Refitting a Nanobody to the Helical Surface of SUS1

The target is the transcription and mRNA export factor SUS1 from the Pichia/Candida clade, a small helical protein that serves both transcription and mRNA export. The binder is a nanobody of 125 residues, numbered here sequentially along the chain.

Target sequence: MSEIYTRIENELVSSGKYKELYNMLETELRNSGWYDNFLQTVQNTMEMTPDSELQFTKLVDSLQDKGIQTVPEEVKIKVLQKISEFLKDVIE
Starting nanobody: DVQLVESGGGLVQPGGSLRLSCAASGRTDSILITGWFRQAPGKEREFVVAILGNRPINDAVSLEGRFTISRDNAKNTVYLQINSLRPEDTAVYYCASMLFFFGLLNFSPEYFQYWGQGTLVTVSS

Predicted starting complex, target first:
């Protein structure tokens, strides 16, 4: 299971498709309103976090979890469709 | 895309000070965190300090408060003020940017997507 995902990831990186997928995700997240909502989430998190609790890795992990949980399903589907498109080109 | 350019490195005596600059251009509204890293000769690159918005994120206890990060939003520039310089601070200093969606595609082993070319700081005895 993880071997298959690792192989797909390596193919995306080596083919240059990783960059294309990354750019598409950024565009879709901005168009969906996710960016604006996540910016507000970041501001609220920073306001609620005292300096004594502000650690880089813990902050980044928390923000990543909140960001992932709020990605619109429509965006996830588009990303999966793009990955599927790439795999059809490689296999066909 | 984001472009980062470091400047302000040079040769200084122990006890001196330097201010490094990291100028950002391009899609700078995508940047969540700007960080400073350094790599001394023969050593692995290490995290120094980062900033989110105008709030510093300091994990490195060994730096003893000698490193102060700040931001000028009008110039899209992040600064690293290094005080009380010591020979062990000799390194190439890099700035890097972490984007808002850095971990949503878990295909990269590094969380920072864009890096500058580095600026050399030499602290000579």
């Amino acid at each position: 299971m993880s071997e298959i995902y690792t192989r797909i990831e390596n193919e995306l990186v080596s083919s240059g498709k990783y960059k294309e997928l990354y750019n598409m995700l950024e565009t879709e997240l901005r168009n969906s309103g996710w960016y604006d909502n996540f910016l507000q989430t970041v501001q609220n998190t920073m306001e609620m976090t005292p300096d004594s609790e502000l650690q880089f890795t813990k902050l980044v992990d928390s923000l990543q979890d909140k960001g992932i949980q709020t990605v619109p399903e429509e965006v996830k589907i588009k990303v999966l469709q793009k990955i599927s498109e790439f795999l059809k080109d490689v296999i066909e | 895309d984001v472009q980062l350019v470091e400047s302000g490195g040079g040769l200084v005596q122990p006890g001196g000070s330097l201010r490094l600059s990291c100028a950002a251009s391009g899609r700078t509204d995508s940047i969540l965190i700007t960080g400073w890293f350094r790599q001394a000769p023969g050593k692995e690159r290490e995290f120094v300090v980062a900033i989110l918005g105008n709030r510093p994120i300091n994990d490195a206890v060994s730096l003893e408060g000698r490193f102060t990060i700040s931001r000028d939003n009008a110039k899209n520039t992040v600064y690293l003020q290094i005080n009380s310089l010591r020979p062990e601070d000799t390194a190439v200093y890099y700035c890097a940017s972490m984007l808002f969606f850095f971990g949503l595609l878990n295909f990269s082993p590094e969380y920072f997507q864009y890096w500058g070319q580095g600026t050399l700081v030499t602290v000579s005895s």

Every structure below was modelled, and every effect on binding was predicted from those models; nothing was measured. Each round tested one or more substitutions on the incumbent, the best design so far.

The site on SUS1 is a largely nonpolar groove between helices, bordered by a loop. Target residues Tyr22, Leu25, Leu29, Trp34, Tyr35, Phe38 and Leu39 form one side, and target Phe56, Val60, Leu63, Gln64 and Ile68 the other. The loop, around target Thr49 to Gln55, lies near Met46 and Asp51. In the starting model, the binder's CDR3 filled the groove with Met98, Leu99, Phe100, Phe101, Phe102, Leu104 and Leu105, while Phe107 reached target Glu9, Leu12 and Tyr18. From CDR2, binder Arg55 held the loop: its side chain hydrogen-bonded to the backbone of target Met46 and Thr49 and formed a salt bridge with target Asp51. Nearby, binder Ile57 packed against target Leu54, Phe56 and Leu59.

Round 1. Arg55 to Trp, Phe101 to Arg, Phe107 to Val and Gln113 to Tyr were made together on the starting design. Computed binding went down sharply, and the incumbent stood. The model gave no trustworthy placement for the variant, so its new contacts cannot be read. In the incumbent, Arg55 held the target loop, Phe101 packed on target Tyr22, Glu26 and Leu29, and Gln113 touched target Tyr22. Trp55 could not have kept the salt bridge to target Asp51, a likely part of the loss, though the four changes cannot be separated.

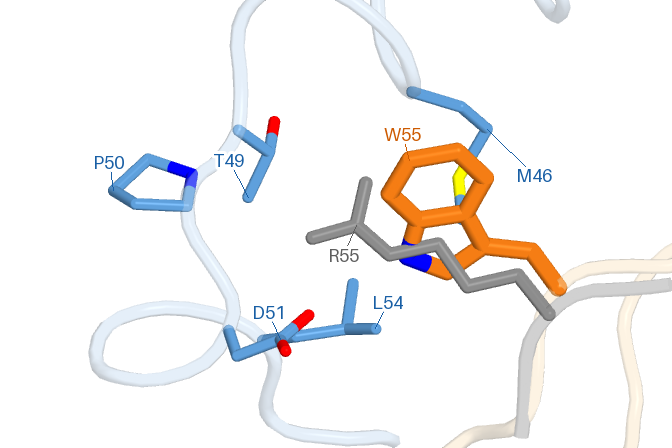
Arg55 to Trp, with the old side chain gray, the new one orange and target residues Met46, Thr49, Pro50, Asp51 and Leu54 blue; the variant is laid onto the earlier design's pose. In every panel, a dashed line is a polar contact in that particular model; the description keeps to bonds found in a majority of the models.

Round 2. Arg55 to Val, Leu105 to Tyr, Phe107 to Trp and Tyr111 to Ile formed the next set. The combination was predicted to impair binding severely, and the starting design remained the incumbent. Again no reliable pose emerged. Leu105 had packed on target Leu21, Tyr22 and Leu25, while Tyr111 had only grazed target Gln64. Val55 is short and uncharged, so it probably gave up the polar hold on the target loop; what the other three contributed is unknown.

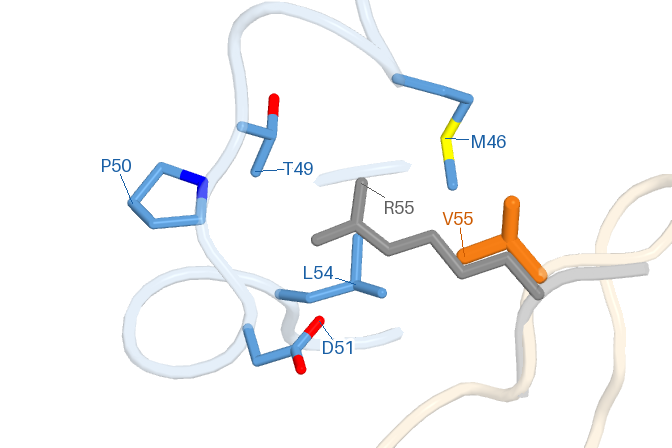
Arg55 to Val, laid onto the earlier design's pose, near target Met46, Thr49, Pro50, Asp51 and Leu54.

Round 3. Gly103 to Pro and Phe107 to Lys, both in CDR3, were tested as a pair. Computed binding went up, and this design became the new incumbent. Gly103 had scarcely met target Gln64 and Ile68, whereas Pro103 packed on target Phe38, Gln64 and Gly67. Lys107 gave up the Phe107 contacts with target Glu9, Leu12 and Tyr18 and only skimmed target Gln64. Binder Tyr111, itself unaltered, gained a hydrogen bond to target Gln64. Proline's added nonpolar surface plausibly helped, but the pair was never split.

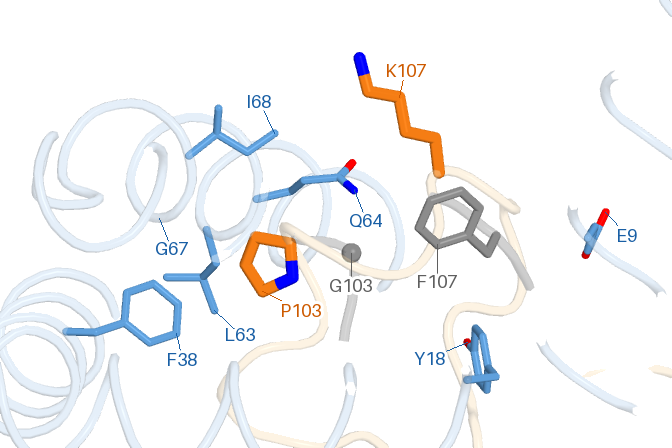
Gly103 to Pro and Phe107 to Lys, with target Glu9, Tyr18, Phe38, Leu63, Gln64, Gly67 and Ile68.

Round 4. Ile57 to Leu, Met98 to Arg, Phe100 to Leu and Phe101 to Pro were introduced together. Binding was predicted to suffer a large loss, so the round 3 design stayed in place. The variant had no dependable pose. Before the change, Met98 packed on target Phe56 and Val60, Phe100 on target Tyr35, Phe38 and Leu39, and Phe101 on target Glu26 and Leu29. Arg98 would have brought a positive charge to a nonpolar patch, one plausible cause among several.

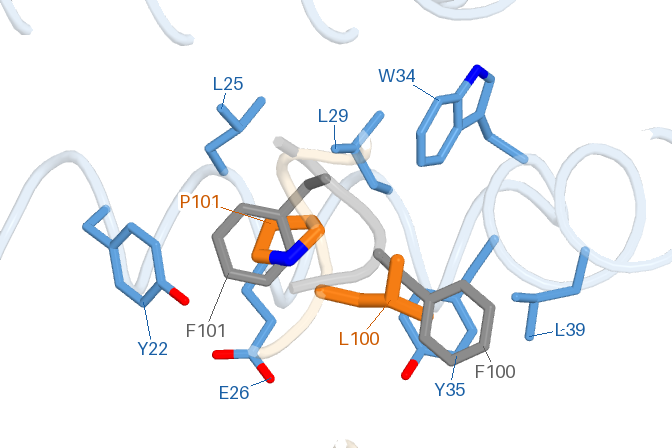
Phe100 to Leu and Phe101 to Pro, with target Tyr22, Leu25, Glu26, Leu29, Trp34, Tyr35 and Leu39.

Round 5. Ile57 to Leu, Leu99 to Ser, Phe100 to Leu and Tyr111 to Trp came next. This set was predicted to improve binding, and it replaced the incumbent. Leu57 and Leu100 kept the target contacts of the residues they replaced, and position 99 had no steady contact either way. Trp111 packed on target Phe56, Val60 and Asp61 and kept the hydrogen bond to target Gln64, although Tyr111's hydrogen bond to target Asp61 was gone. The broader Trp side chain may account for some of the gain. Two of these substitutions, at 57 and 100, had also been present in round 4, so neither was enough to rescue that set.

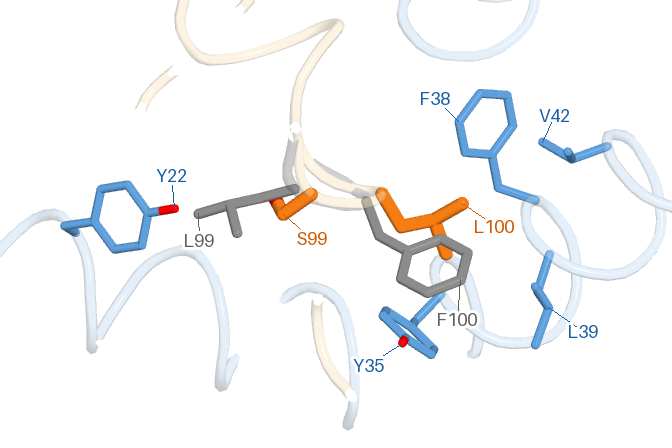
Leu99 to Ser and Phe100 to Leu, with target Tyr22, Tyr35, Phe38, Leu39 and Val42.

Round 6. Arg55 to Ser, Asn58 to Tyr, Leu100 to Trp and Pro103 to Leu were placed on the round 5 design. Computed binding fell a long way, and the incumbent held. Ser55 kept only packing on target Met46; the salt bridge to target Asp51 and the hydrogen bonds to the loop backbone disappeared, as expected for a short, neutral side chain. Tyr58 lost a backbone-to-backbone hydrogen bond with target Phe56. Trp100 moved toward target Glu26, Leu29, Arg30 and Trp34, and the whole pose shifted. Leu103 retained most of Pro103's contacts.

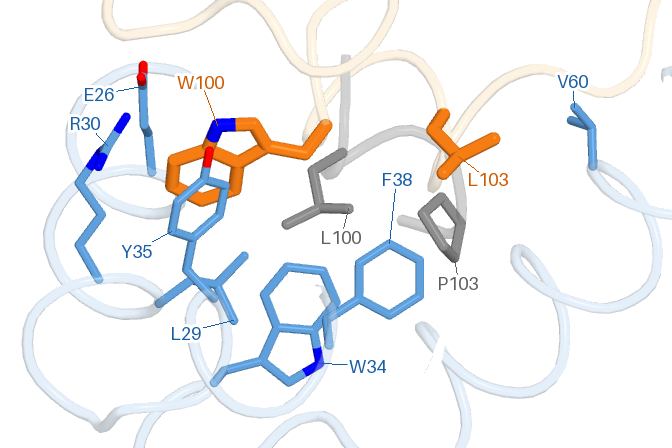
Leu100 to Trp and Pro103 to Leu, with target Glu26, Leu29, Arg30, Trp34, Tyr35, Phe38 and Val60.

Round 7. Asp29 to Arg, Leu105 to Phe, Ser108 to Gly and Pro109 to Glu were the substitutions. Computed binding went up once more, and the variant became the incumbent. Phe105 still packed on target Tyr22, and its backbone now hydrogen-bonded to target Gln64. Arg29, Gly108 and Glu109 made no steady contact with the target. Elsewhere, binder Pro103 added packing on target Trp34, and binder Lys107 formed a salt bridge with target Asp61. That pairing of opposite charges probably contributed, though no single substitution can be given the credit.

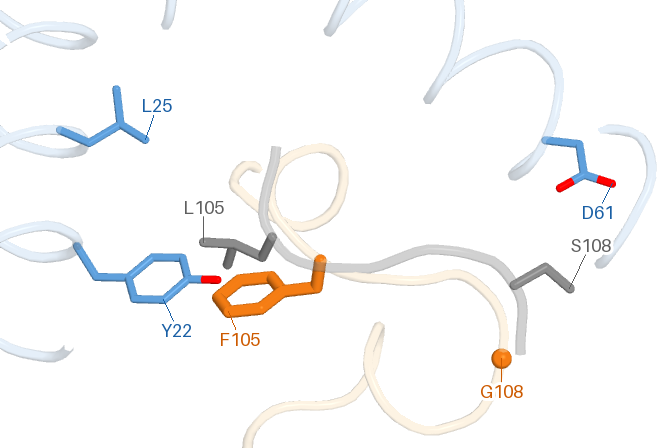
Leu105 to Phe and Ser108 to Gly, with target Tyr22, Leu25 and Asp61.

Round 8. Met98 to Arg, Leu100 to Phe, Phe101 to Ile and Pro103 to Asn were applied to the round 7 design. The result was a large predicted drop in binding, and the incumbent was kept. Arg98 lost Met98's packing on target Phe56 and Val60. Phe100 held only target Tyr35, and Ile101 reached just target Tyr22 and Glu26, where Phe101 had covered Glu26, Leu29, Arg30, Trp34 and Tyr35. Asn103 left its former partners for target Tyr22 as the pose shifted. Isoleucine lacks an aromatic ring, which may explain part of the lost coverage.

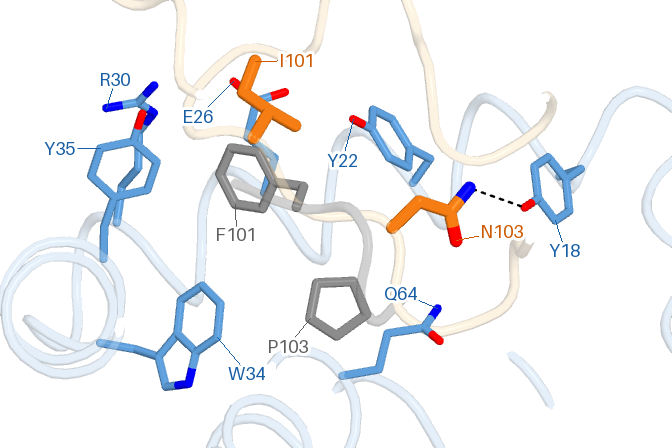
Phe101 to Ile and Pro103 to Asn, with target Tyr18, Tyr22, Glu26, Arg30, Trp34, Tyr35 and Gln64.

Round 9. Leu100 to Met, Pro103 to Ala, Leu104 to Phe and Phe112 to His were tried together. Binding was predicted to be much weaker, and nothing was carried forward. Met100 preserved the packing on target Tyr35, Phe38 and Leu39, so the visible damage lay elsewhere. Ala103 merely brushed target Gln64, Phe104 left target Leu25 and Leu29 for Phe38, Leu63 and Gln64, and His112 lost target Phe56. Alanine's smaller side chain offers less surface than proline's, a likely factor at 103.

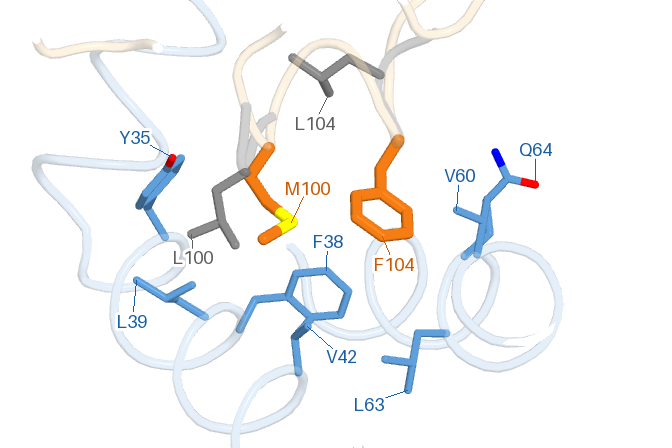
Leu100 to Met and Leu104 to Phe, with target Tyr35, Phe38, Leu39, Val42, Val60, Leu63 and Gln64.

Round 10. Phe101 to His and Phe105 to Trp made a smaller set. Computed binding nevertheless went down steeply, leaving the incumbent unchanged. His101 made only glancing contacts with target Tyr22, Trp34, Tyr35 and Phe38, in place of Phe101's firm packing. Trp105 kept the backbone hydrogen bond to target Gln64 but not the packing on target Tyr22. Histidine is aromatic but smaller and more polar than phenylalanine, which probably suited this greasy pocket less well.

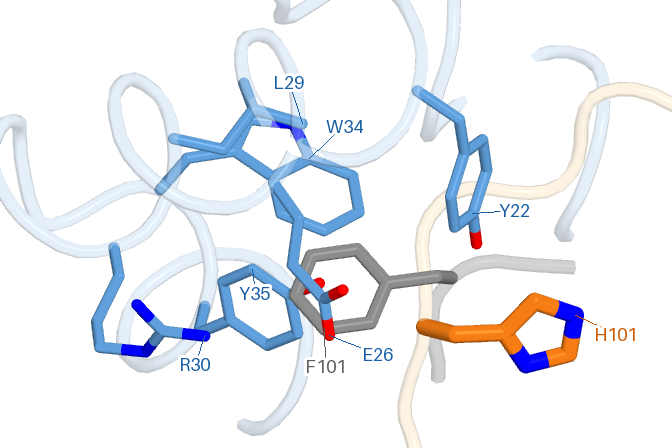
Phe101 to His, with target Tyr22, Glu26, Leu29, Arg30, Trp34 and Tyr35.

Round 11. Asp59 to Ile, Leu100 to Ile, Leu104 to Trp and Phe105 to Ile were combined. The set was predicted to impair binding, plainly but less drastically than many others, and the incumbent stayed. Ile100 kept its predecessor's contacts, and Trp104 even extended to target Trp34, Gly67 and Val71. Against that, Ile59 could not replace Asp59's hydrogen bonds to the side chain and backbone of target Thr57, since its side chain is nonpolar. The backbone hydrogen bonds from positions 103 and 105 to target Gln64 also vanished. More packing at one position did not make up the difference.

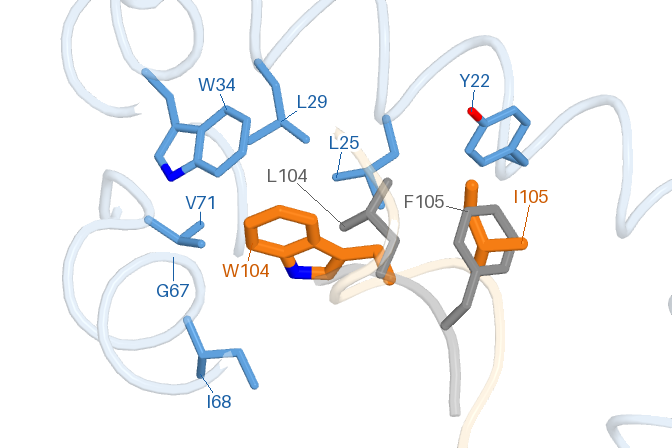
Leu104 to Trp and Phe105 to Ile, with target Tyr22, Leu25, Leu29, Trp34, Gly67, Ile68 and Val71.

Round 12. Asn58 to Ser and Pro103 to Gly were tested as a pair. Computed binding went down by a clear margin, and the incumbent remained. Ser58 kept the backbone-to-backbone hydrogen bond with target Phe56. Gly103 kept its backbone hydrogen bond to target Gln64 but lost all the packing on target Trp34, Phe38, Gln64 and Gly67. Glycine has no side chain to supply that packing, so position 103 is the likelier source of the loss, though not a proven one.

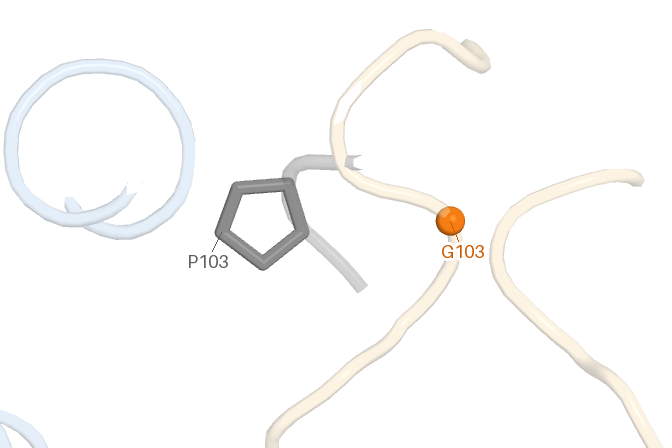
Pro103 to Gly, with the old binder laid onto the new pose and no target residue close enough to be drawn.

Round 13. Arg55 to Lys, Leu100 to Val, Phe101 to Glu and Phe102 to Leu were made at once. Predicted binding dropped heavily, and the incumbent was retained. Lys55 kept the salt bridge to target Asp51 and lost only the hydrogen bond to the backbone of target Thr49; Val100 kept all of Leu100's packing. Leu102, by contrast, lost steady contact with the target. Glu101 hydrogen-bonded to target Tyr22 and Tyr35 but sat near target Glu26, where two negative charges would repel, a probable penalty.

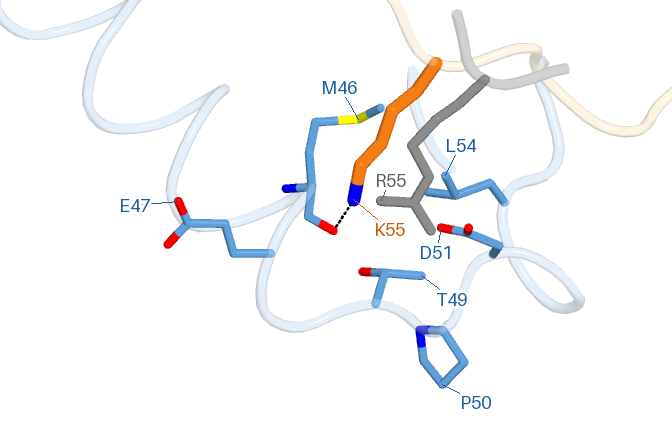
Arg55 to Lys, with target Met46, Glu47, Thr49, Pro50, Asp51 and Leu54.

Round 14. Arg55 to Pro, Phe102 to Leu, Pro103 to Gln and Lys107 to Ser were the next four. Binding was predicted to fall drastically, so the incumbent did not change. The modelled pose was too uncertain to interpret. At stake were Arg55's grip on the loop, Phe102's packing on target Phe38, Val60, Leu63 and Gln64, and Lys107's salt bridge with target Asp61. Neither Pro55 nor Ser107 carries a charge, so both salt bridges were presumably lost.

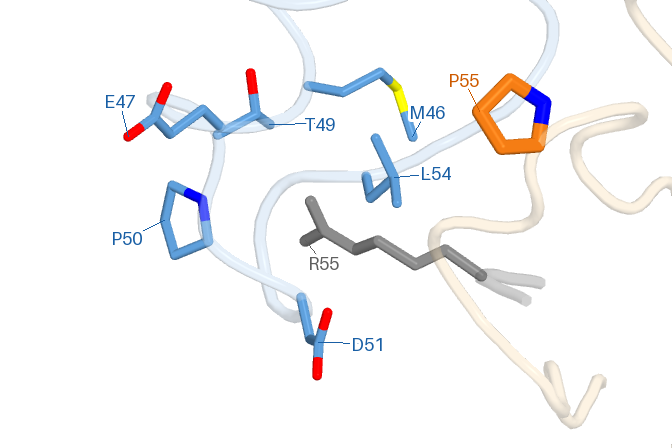
Arg55 to Pro, laid onto the earlier design's pose, with target Met46, Glu47, Thr49, Pro50, Asp51 and Leu54.

Round 15. Pro56 to Met, Phe101 to Leu, Phe102 to Val and Pro103 to Asp were substituted together. Computed binding went down by a large amount, and the incumbent stood. Met56, like Pro56, hardly met target Leu54. Leu101 kept only target Glu26, Val102 moved to target Tyr22, and Asp103 made no steady contact. Three neighboring positions had lost most of their former packing, and the smaller side chains at 101 and 102 probably contributed.

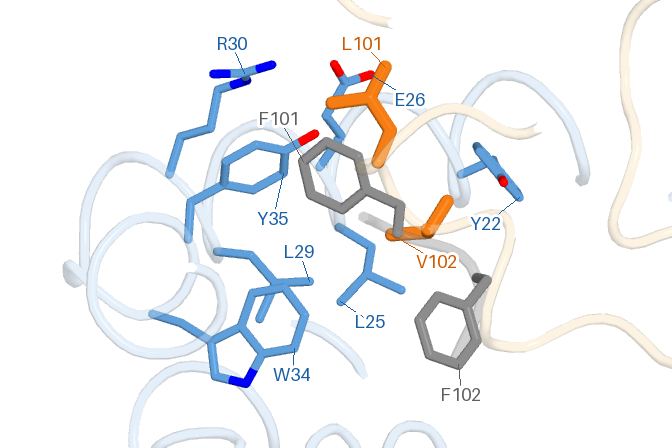
Phe101 to Leu and Phe102 to Val, with target Tyr22, Leu25, Glu26, Leu29, Arg30, Trp34 and Tyr35.

Round 16. Arg55 to Val, Asn58 to Met, Phe101 to Arg and Trp111 to Tyr were tried on the same incumbent. The set was predicted to impair binding greatly, and it was not adopted. No believable pose was available, so the reason must stay tentative. Arg101 would have placed a positive charge near target Arg30, which Phe101 had packed against, and like charges repel. Trp111 had packed on target Phe56, Val60, Asp61 and Gln64, but the fate of Tyr111 cannot be read.

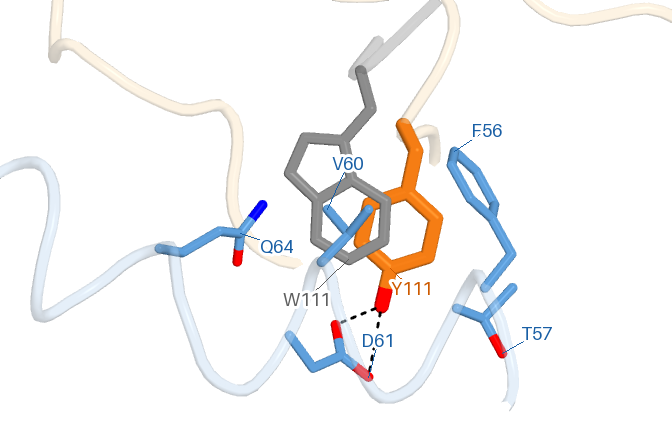
Trp111 to Tyr, with target Phe56, Thr57, Val60, Asp61 and Gln64.

Round 17. Leu32 to Tyr, Leu57 to Val, Leu100 to Glu and Leu104 to Met were combined. Computed binding collapsed, and the incumbent was left as it was. Tyr32 gained packing on target Leu39 and Val42, and Val57 kept target Leu54 and Phe56 but lost Leu59. Glu100 lost every steady contact with target Tyr35, Phe38 and Leu39. A charged side chain is poorly suited to such a nonpolar spot, the likeliest single problem here. The pose shifted, and Met104 turned to target Trp34 and Gly67.

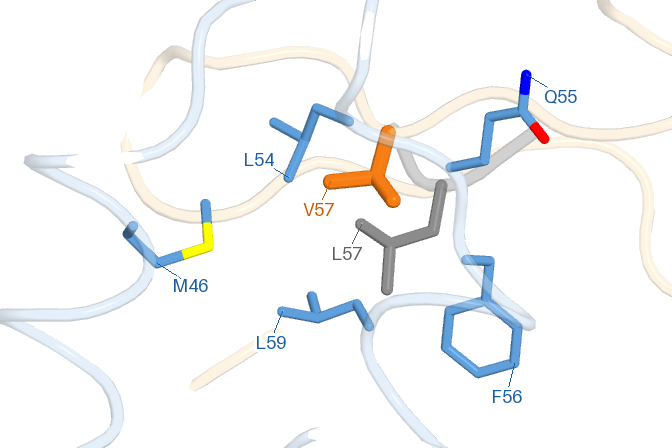
Leu57 to Val, with target Met46, Leu54, Gln55, Phe56 and Leu59.

Round 18. Ser99 to Leu, Leu100 to Phe, Pro103 to Asn and Phe105 to Leu made up this set. Binding was predicted to weaken greatly, and the incumbent kept its place. Phe100 swung to target Tyr22, Glu26, Leu29 and Trp34, largely the ground Phe101 had held, while Phe101 moved to target Phe38, Val60 and Leu63. Asn103 kept only the backbone hydrogen bond to target Gln64, and Leu105 shifted to target Glu9 and Tyr18. The larger ring at 100 may have helped to displace its neighbor, but four simultaneous changes leave that open.

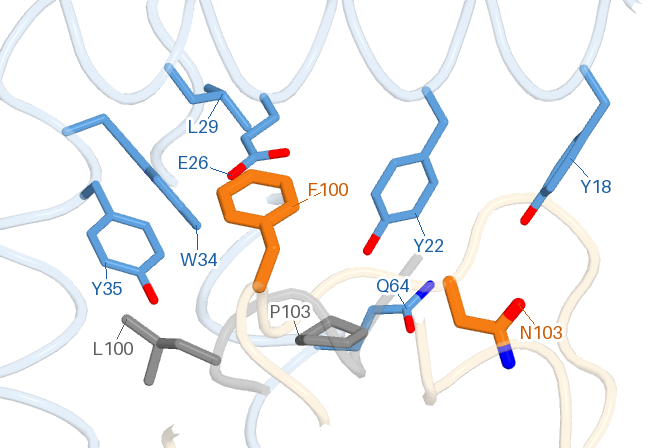
Leu100 to Phe and Pro103 to Asn, with target Tyr18, Tyr22, Glu26, Leu29, Trp34, Tyr35 and Gln64.

Round 19. Leu52 to Phe, Leu100 to Phe, Phe101 to Ile and Trp111 to Phe were introduced together. Computed binding went down markedly, and the incumbent survived. Phe52 added target Val42 to its packing on Met46. Ile101, however, lost all steady contact, and Phe100 kept target Tyr35 but not Phe38 or Leu39. Phe111 packed on target Val60 and Gln64 only; it has no polar group in its side chain, which fits the loss of Trp111's hydrogen bond to target Gln64.

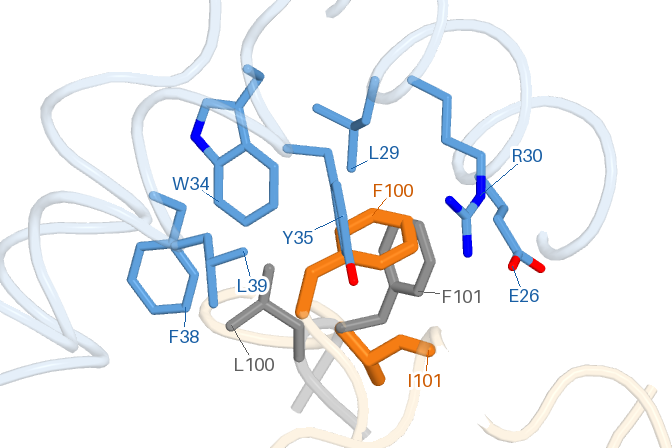
Leu100 to Phe and Phe101 to Ile, with target Glu26, Leu29, Arg30, Trp34, Tyr35, Phe38 and Leu39.

The best design overall was therefore the one from round 7, predicted to bind far better than the starting nanobody. It combined the substitutions of rounds 3, 5 and 7, and its modelled interface was a confident one.

Final nanobody: DVQLVESGGGLVQPGGSLRLSCAASGRTRSILITGWFRQAPGKEREFVVAILGNRPLNDAVSLEGRFTISRDNAKNTVYLQINSLRPEDTAVYYCASMSLFFPLFNKGEEWFQYWGQGTLVTVSS

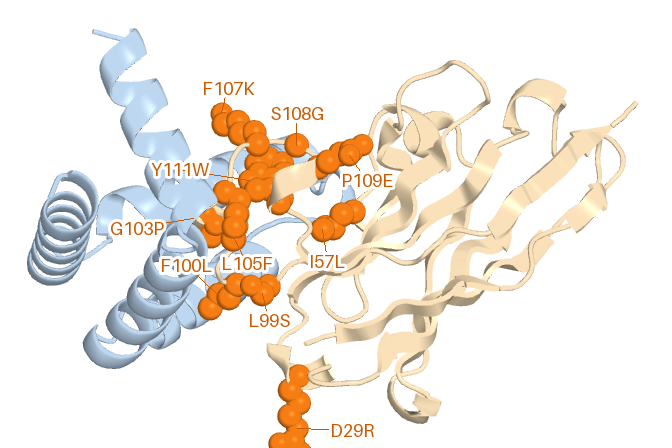
The whole final complex, with the target pale blue, the binder pale orange and the side chains that differ from the start shown as orange spheres.

What does SUS1 want from a binder? The predictions favor a CDR3 that fills the groove with nonpolar side chains. Binder position 101 gives the most consistent lesson: Phe packs across target Glu26, Leu29, Arg30, Trp34 and Tyr35, and every set that replaced it, whether with a charged, polar or smaller residue, was predicted to bind much worse. Phe102 likewise had no successful replacement. Position 103 favors Pro, which packs on target Trp34, Phe38 and Gly67; the return to Gly came closest to isolating its value. At 100 the need is for a nonpolar side chain of moderate size. Leu was carried forward, while Met, Ile and Val kept its contacts within sets that failed, so Leu's advantage over them is unproven.

Around this core, the predictions favor Phe at 105, Trp at 111 for its packing and its hydrogen bond to target Gln64, and Lys at 107 to pair with target Asp61. In CDR2, Arg55 should stay, since its long, positive side chain serves both target Asp51 and the loop backbone; even Lys appeared only in a losing set. Leu57 packs well beside it, and Asp59 offers hydrogen bonds to target Thr57.

The things to avoid are charges at 98, 100 and 101, a short or neutral side chain at 55, and the loss of packing at 103. Extra contacts at one position are no guarantee, as Trp104 showed. Because the substitutions always came in sets, these remain preferences to test, one position at a time where possible.